# Designing a minibinder against the Gig2-like protein DreJ

An isoleucine on an exposed strand of DreJ, a Gig2-like protein from Clupeocephala, sits where two parts of this 71-residue minibinder meet. A binder strand pairs with its backbone while a binder helix covers its side chain.

The target sequence, which may be one domain of the protein: MWAEDDLGPTAPPCLESYRQPANGKEYIMYHGTSRVAAERILREGFRPSTKGMLGRGVYLSRDLEKASRYPLNLPENQRVIIRVKVNVGRVKRIDHQGHPMQKTWQRRYDTAWCPPECGMVESGLEEDCVRDPRQITVIDLIYPEPKEDCRIF

The starting binder: MTRYTPDGALIVTVRLPGYESAFVMSPGNIDAVEEYIRALERRVANLPRRYRRTVRRLARIARRFRRELAQ

Structure prediction before any mutation:
């Protein structure tokens, strides 16, 4: 759950994210975004990014705490986490900058997996990149709990 | 609280101590949502009654939504 004790710099690591997703399996993943972008995603579906570190795809993580940090340019109270189910298909591990398939894995694989603490992501937390939005099914939107007073609602 | 979007999805807001989310129910995702709700039922089985009640309400709403799609 986002607004619980599992978030923040002292939160325990998401242990599942240290293991490569198994080919052909489904996983719960998270996407941190703005409220406006979340509304568009609900109407129109996810759109692959063309500018990410792993090339074209939809960027997600199994680590909820990691997702809660995005977008970096918004205050926490303006962020939304989209919880999704992902069919990962064929998975490619990409674990260092300059990997031969870093931006071309999409030709043979359905999901690229960047493990935690491998030196590619500044946070040190897991990154997944999914080639086709049809692999993704939205479940719910998770809102941040204010650290101050949670007023009516 | 429940409401429909202009596109016909049903939004169900859940508020509990330490938790707020909005479930999105649509023809394309109702199977995934019900699967997730079944997992929630297992997680809340030993929690206070308000948690169990809320998850049962979610389950009822999801089942009704599916029934209405079949009509």
């Amino acid at each position: 759950m986002w607004a619980e004790d599992d978030l923040g710099p002292t939160a325990p690591p998401c242990l599942e994210s240290y293991r490569q997703p198994a080919n052909g399996k489904e996983y719960i993943m998270y996407h941190g975004t703005s409220r406006v972008a979340a509304e568009r995603i609900l109407r129109e579906g996810f759109r692959p990014s063309t500018k990410g570190m792993l090339g074209r795809g939809v960027y997600l993580s199994r680590d909820l705490e990691k997702a809660s940090r995005y977008p970096l340019n918004l205050p926490e109270n303006q962020r939304v986490i989209i919880r999704v189910k992902v069919n990962v298909g064929r998975v490619k591990r990409i674990d260092h900058q300059g990997h031969p398939m870093q931006k071309t894995w999409q030709r043979r694989y359905d999901t690229a997996w960047c493990p935690p603490e491998c030196g590619m992501v500044e946070s040190g937390l897991e990154e997944d990149c999914v080639r086709d939005p049809r692999q993704i099914t939205v479940i719910d939107l998770i809102y941040p709990e204010p650290k101050e007073d949670c007023r009516i609602f | 609280m429940t409401r429909y979007t202009p596109d016909g999805a049903l939004i169900v807001t859940v508020r509990l101590p330490g938790y707020e989310s909005a479930f999105v129910m649509s023809p394309g995702n109702i199977d995934a949502v019900e699967e997730y709700i079944r997992a929630l039922e297992r997680r809340v089985a030993n929690l206070p009654r308000r948690y169990r009640r809320t998850v049962r309400r979610l389950a009822r709403i999801a089942r009704r939504f599916r029934r209405e799609l079949a009509q």

That isoleucine is the target's Ile139. The binder's third strand runs along target residues 139 to 143, and its helix faces the target's Ile28, Arg83 and Lys85. All structures and all gains or losses in binding here are computed, and none has been checked by measurement. Every replacement is in the binder, and each mutant is built on and compared with the current lead, initially the starting design.

## Alanine in place of Ser21, aspartate in place of Gly28

Ser21 hydrogen-bonds to the target's Asp140 and rests against Ile142, while Gly28 grazes Thr137. The pair is expected to reduce affinity. The binder shifts, Ala21 only brushes the target strand, and Asp28 finds no lasting partner. Losing the serine hydroxyl is a plausible cause, though either replacement could contribute.

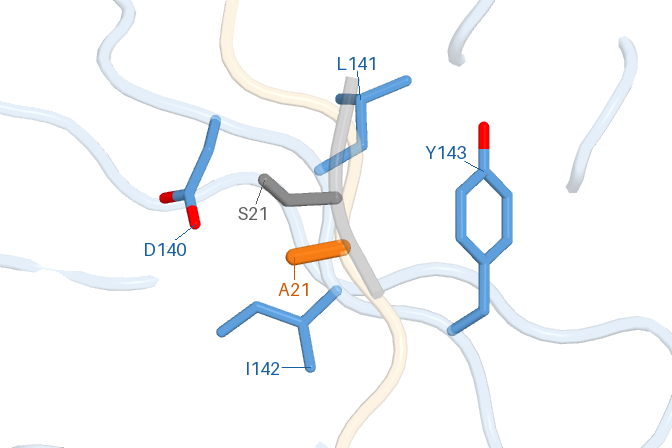
Alanine in place of Ser21 near Asp140 and Ile142, with the old side chain gray, the new one orange and target residues blue. Each close-up shows one of several predicted models, with close polar atoms joined by dashes; the discussion ignores those that don't recur across predictions.

## Glutamine in place of Asn29

From a loop, Asn29 hydrogen-bonds to the backbone of the target's Val138. This replacement is predicted to be very damaging, and no reliable binding arrangement emerges. Glutamine carries the same amide one carbon farther out, probably too far for a fixed backbone partner.

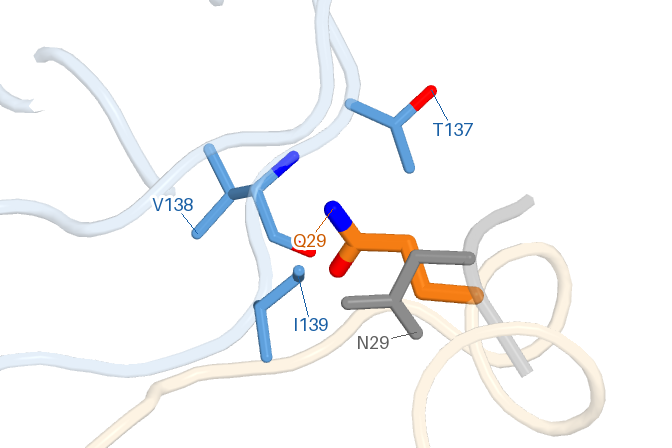
Glutamine in place of Asn29, overlaid on the earlier pose near target residues 137 to 139.

## Isoleucine in place of Val14, phenylalanine in place of Leu40

Neither Val14, on the second strand, nor Leu40, in the helix, touches the target consistently. The mutant is expected to enhance affinity and becomes the current lead. The binder repositions, Phe40 meets the target's Leu7, and the binder's Tyr19 gains a hydrogen bond to Arg83. Ile14 stays off the interface. The ring's greater reach may explain the gain, but the two replacements are not tested separately.

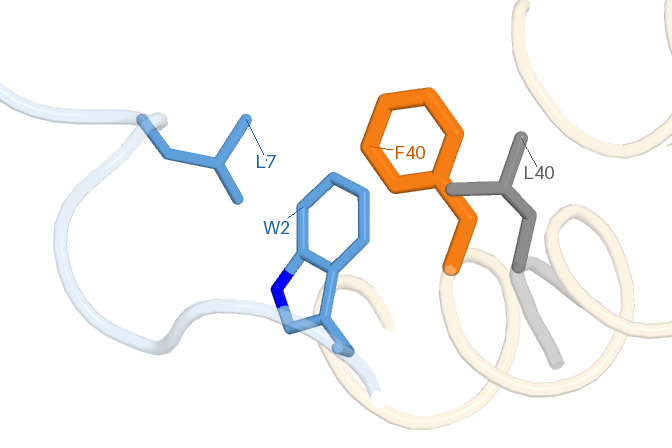
Phenylalanine in place of Leu40, with the target's Trp2 and Leu7.

## Arginine in place of Tyr36

Tyr36 lies against the target's Ile28, Arg83 and Ile139, and hydrogen-bonds to Arg83. Arginine is predicted to be very harmful, leaving no trustworthy model of the complex. It likely covers the isoleucines less well than a ring, and brings positive charge toward Arg83.

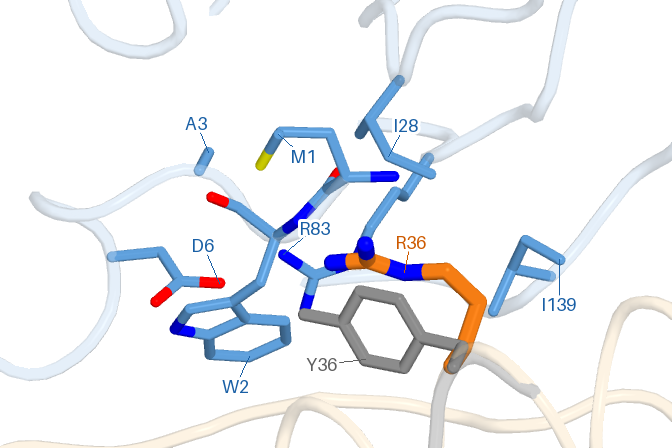
Arginine in place of Tyr36, overlaid on the earlier pose near the target's Ile28, Arg83 and Ile139.

## Leucine in place of Ala32, glycine in place of Val33

In the current lead, Ala32 touches the target's Lys85 and Thr137, and Val33 touches Ile139. A large loss of affinity is expected, and the binder's placement becomes uncertain. Leucine may crowd a tight spot, while glycine removes a hydrophobic contact and tends to loosen helices.

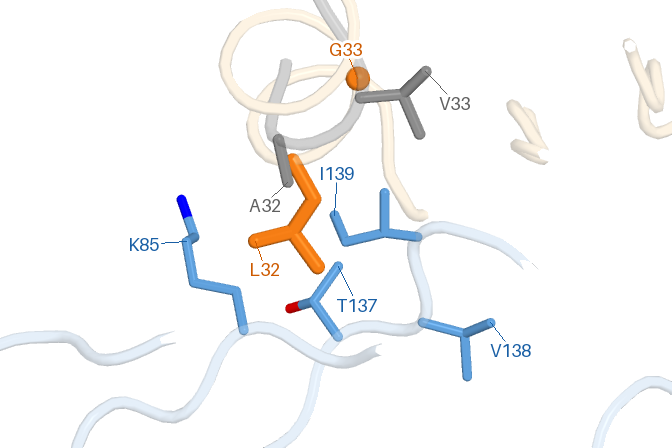
Leucine in place of Ala32 and glycine in place of Val33, overlaid on the earlier pose near the target's Lys85, Thr137 and Ile139.

## Aspartate in place of Glu20, alanine in place of Val33

Glu20 pairs with the backbone of the target's Tyr143 and leans on that residue, and Val33 covers Ile139. Shortening both is predicted to be highly damaging, with no dependable docking. Aspartate is poorly suited to strands and alanine offers Ile139 less surface, so either could be responsible.

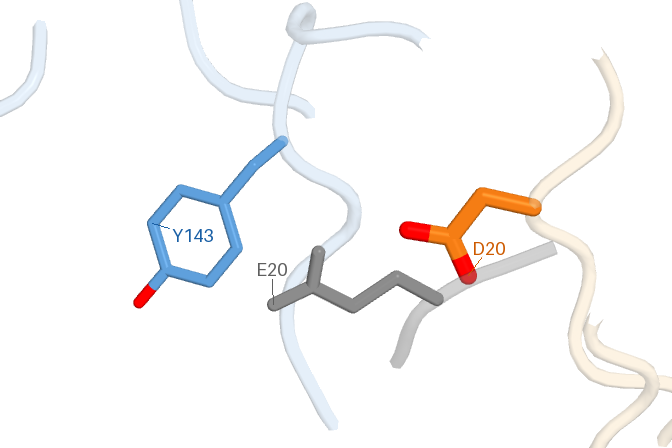
Aspartate in place of Glu20, beside the target's Tyr143.

## Serine in place of Phe40, methionine in place of Leu47

Phe40 rests on the target's Leu7, which Leu47 just reaches from a loop. These replacements are predicted to be harmful. The binder moves, and neither new residue keeps a steady contact, suggesting that hydrophobic cover for Leu7 is useful.

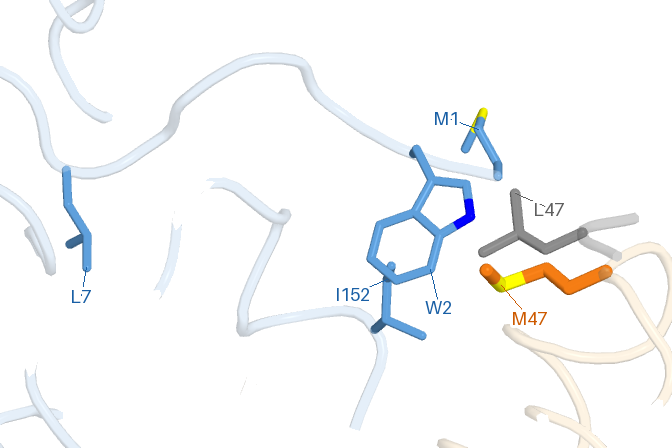
Methionine in place of Leu47, with the target's Trp2 and Leu7.

## Tryptophan in place of Phe23

Phe23, on the pairing strand, sits against the target's Ile139 and Asp140. Tryptophan is expected to reduce affinity sharply, and the complex cannot be modelled with confidence. The larger ring may not fit where the two strands meet.

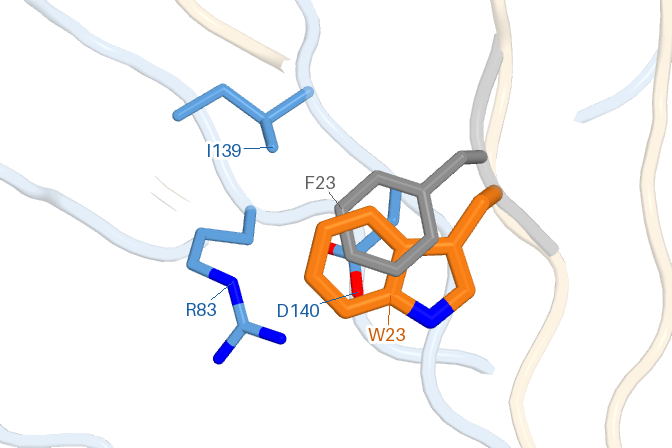
Tryptophan in place of Phe23, with the target's Arg83, Ile139 and Asp140.

## Methionine in place of Ala32, leucine in place of Val44

Ala32 sits against the target's Lys85 and Thr137, whereas Val44, farther along the helix, has no regular target contact. The mutant is predicted to be very damaging and yields no convincing complex. Both mutants that enlarge residue 32 fare badly, hinting at limited room, although each carries another replacement.

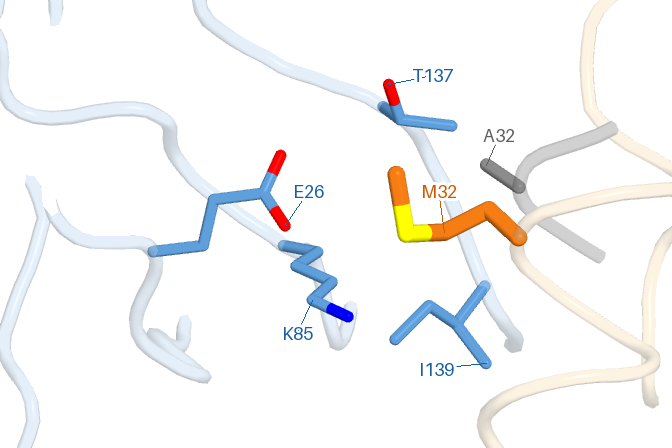
Methionine in place of Ala32, near the target's Lys85 and Thr137.

## Isoleucine in place of Glu20

Glu20 meets the target's Tyr143 through both backbone hydrogen bonding and packing. Isoleucine is predicted to be advantageous, and this mutant takes over as the current lead. The binder shifts but keeps the same contacts here, so they do not explain the gain. A branched, nonpolar side chain may stabilize the strand and suit the tyrosine ring better.

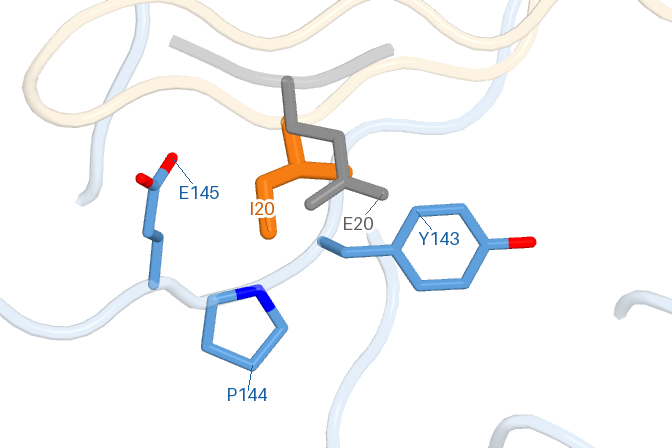
Isoleucine in place of Glu20, beside the target's Tyr143, Pro144 and Glu145.

## Phenylalanine in place of Ile20, glutamine in place of Tyr36

Ile20 pairs with the target's Tyr143, while Tyr36 hydrogen-bonds to Arg83 and covers Ile139. Affinity is expected to fall steeply, and no clear binding position is found. Losing the Tyr36 ring may be enough to explain this, so phenylalanine at 20 cannot be judged alone.

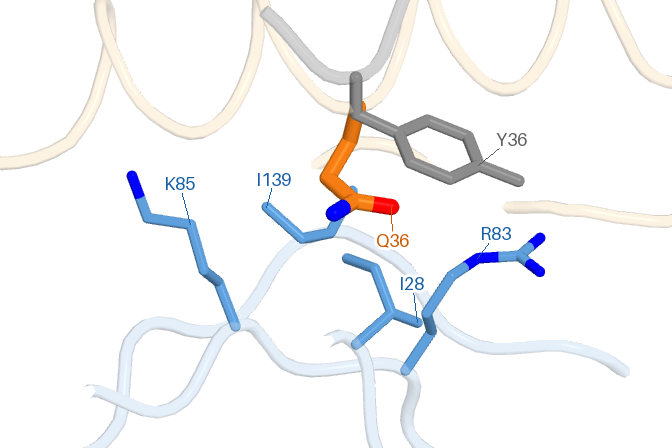
Glutamine in place of Tyr36, overlaid on the earlier pose near the target's Ile28, Arg83 and Ile139.

## Isoleucine in place of Val24, threonine in place of Ser26

Val24 pairs with the backbone of the target's Ile139 and touches Leu42; Ser26, in a loop, has no steady partner. The combination is predicted to be helpful and is carried forward as the current lead. Ile24 keeps those contacts and also reaches Asp140 and Leu141, while Thr26 stays clear. Better filling of this largely hydrophobic patch is the likely reason, though threonine may help indirectly.

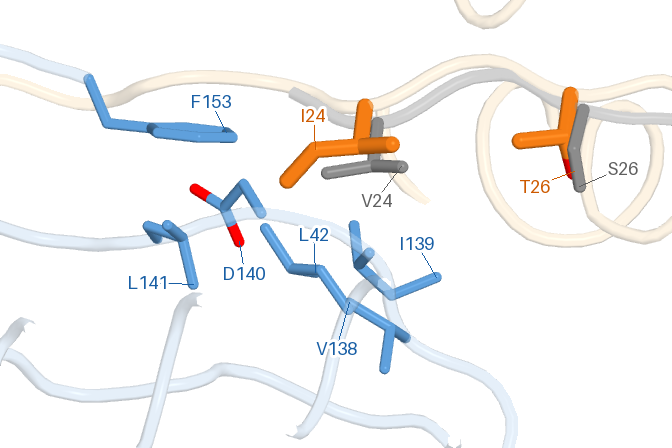
Isoleucine in place of Val24 and threonine in place of Ser26, with the target's Leu42, Ile139, Asp140 and Leu141.

## Asparagine in place of Phe23

The Phe23 ring spans the target's Ile139 and Asp140. Asparagine is predicted to be very harmful. It hydrogen-bonds to Asp140, and the backbone of the binder's Gly18 gains a bond to Glu145, but both residue 23 and Val33 lose touch with Ile139. The new polar contacts apparently cannot repay the lost hydrophobic packing.

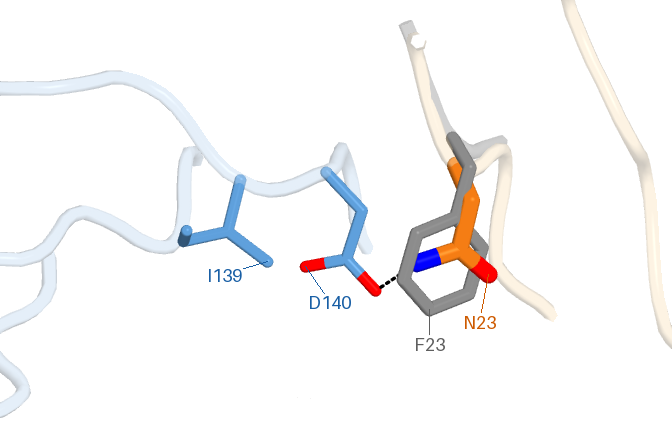
Asparagine in place of Phe23, with the target's Ile139 and Asp140.

## Glutamate in place of Tyr36

Tyr36 bridges the target's Ile28, Arg83 and Ile139. Glutamate is expected to reduce affinity greatly. In a shifted pose it forms a salt bridge with Arg83 and still touches Ile139, but loses Ile28. Complementary charge seems a poor substitute for the ring's broad surface.

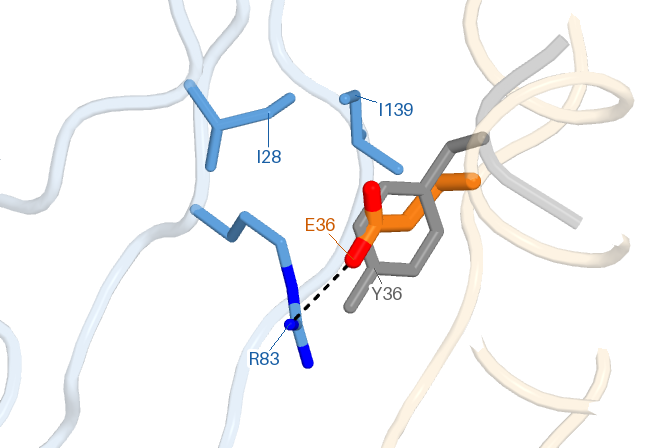
Glutamate in place of Tyr36, with the target's Ile28, Arg83 and Ile139.

## Asparagine in place of Phe23, aspartate in place of Tyr36

Both original rings lie on the target's Ile139, one from the strand and one from the helix. Replacing them together is predicted to be severely damaging, with no credible complex. Small polar side chains probably leave the hydrophobic center uncovered.

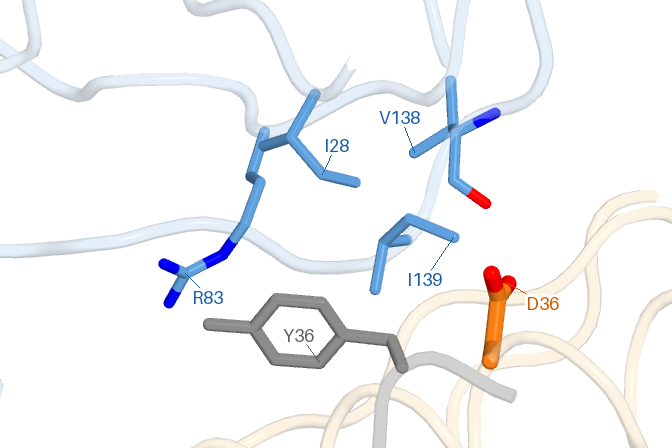
Aspartate in place of Tyr36, overlaid on the earlier pose near the target's Ile28, Arg83 and Ile139.

## Leucine in place of Ile11, lysine in place of Ala22

Ile11, on the second strand, makes no steady target contact, and Ala22 pairs with the backbone of the target's Leu141. This mutant is expected to reduce affinity. Lys22 keeps the pairing and adds contact with Tyr143, while Leu11 remains off the interface. The contacts do not account for the loss.

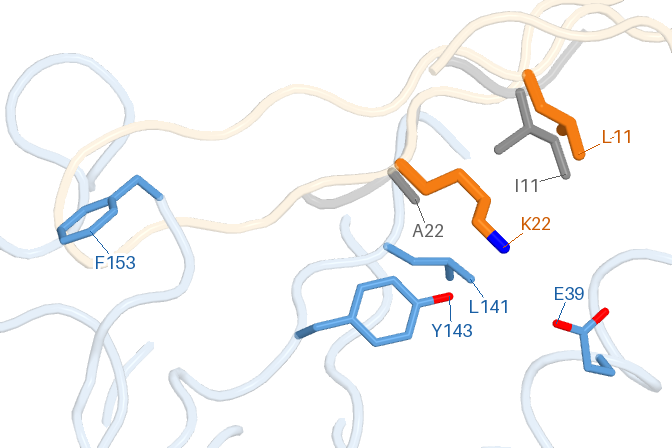
Lysine in place of Ala22 and leucine in place of Ile11, with the target's Glu39, Leu141 and Tyr143.

## Valine in place of Leu16, lysine in place of Tyr36

Leu16 lightly touches the target's Trp2 and Glu145, and Tyr36 occupies its site on Ile28, Arg83 and Ile139. The pair is predicted to be very harmful, and the binder has no well-defined placement. Lysine, like arginine, plausibly trades ring packing for repulsion from Arg83; valine's share is unknown.

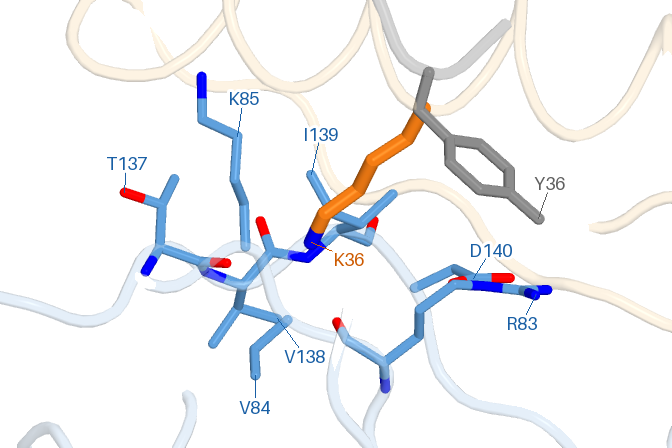
Lysine in place of Tyr36, overlaid on the earlier pose near the target's Arg83, Lys85 and Ile139.

## The resulting design

The best design overall carries Ile14, Ile20, Ile24, Thr26 and Phe40. Its interface is confidently modelled, and its affinity is predicted to be far better than the starting design's.

Its sequence: MTRYTPDGALIVTIRLPGYISAFIMTPGNIDAVEEYIRAFERRVANLPRRYRRTVRRLARIARRFRRELAQ

In this model the binder's Ile20 also reaches the target's Pro146, Tyr19 lies on Leu7 and Ile142, and Leu47 meets Trp2. The earlier contacts of Phe40 with Leu7 and of Tyr19 with Arg83 no longer feature.

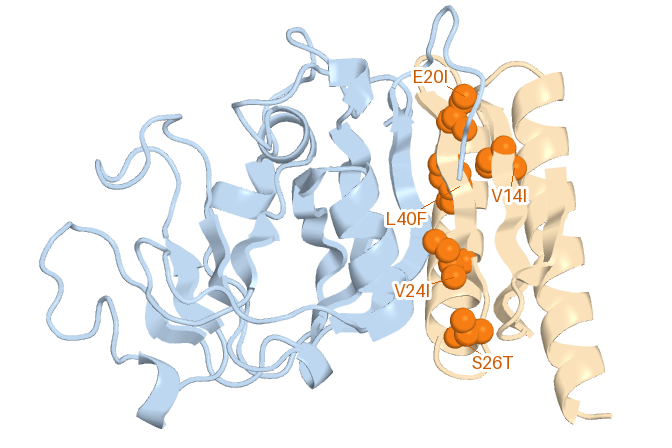
The final complex, with the target pale blue, the binder pale orange and side chains that differ from the start as orange spheres.

## What DreJ wants from a binder

The predictions favor a strand that pairs with the backbone of the target's Ile139, Leu141 and Tyr143, with isoleucine at binder position 20 and probably at 24. Around the target's Ile139 they favor Phe23, Val33 and Tyr36, the last also hydrogen-bonding to Arg83. They support keeping Asn29 for the target's Val138 backbone and, less certainly, Ser21 for Asp140, a small residue at 32 and hydrophobic cover for the target's Trp2 and Leu7.

They argue against lengthening Asn29, enlarging Phe23, or trading the rings at 23 and 36 for polar or charged side chains, even when the trade adds a hydrogen bond or salt bridge.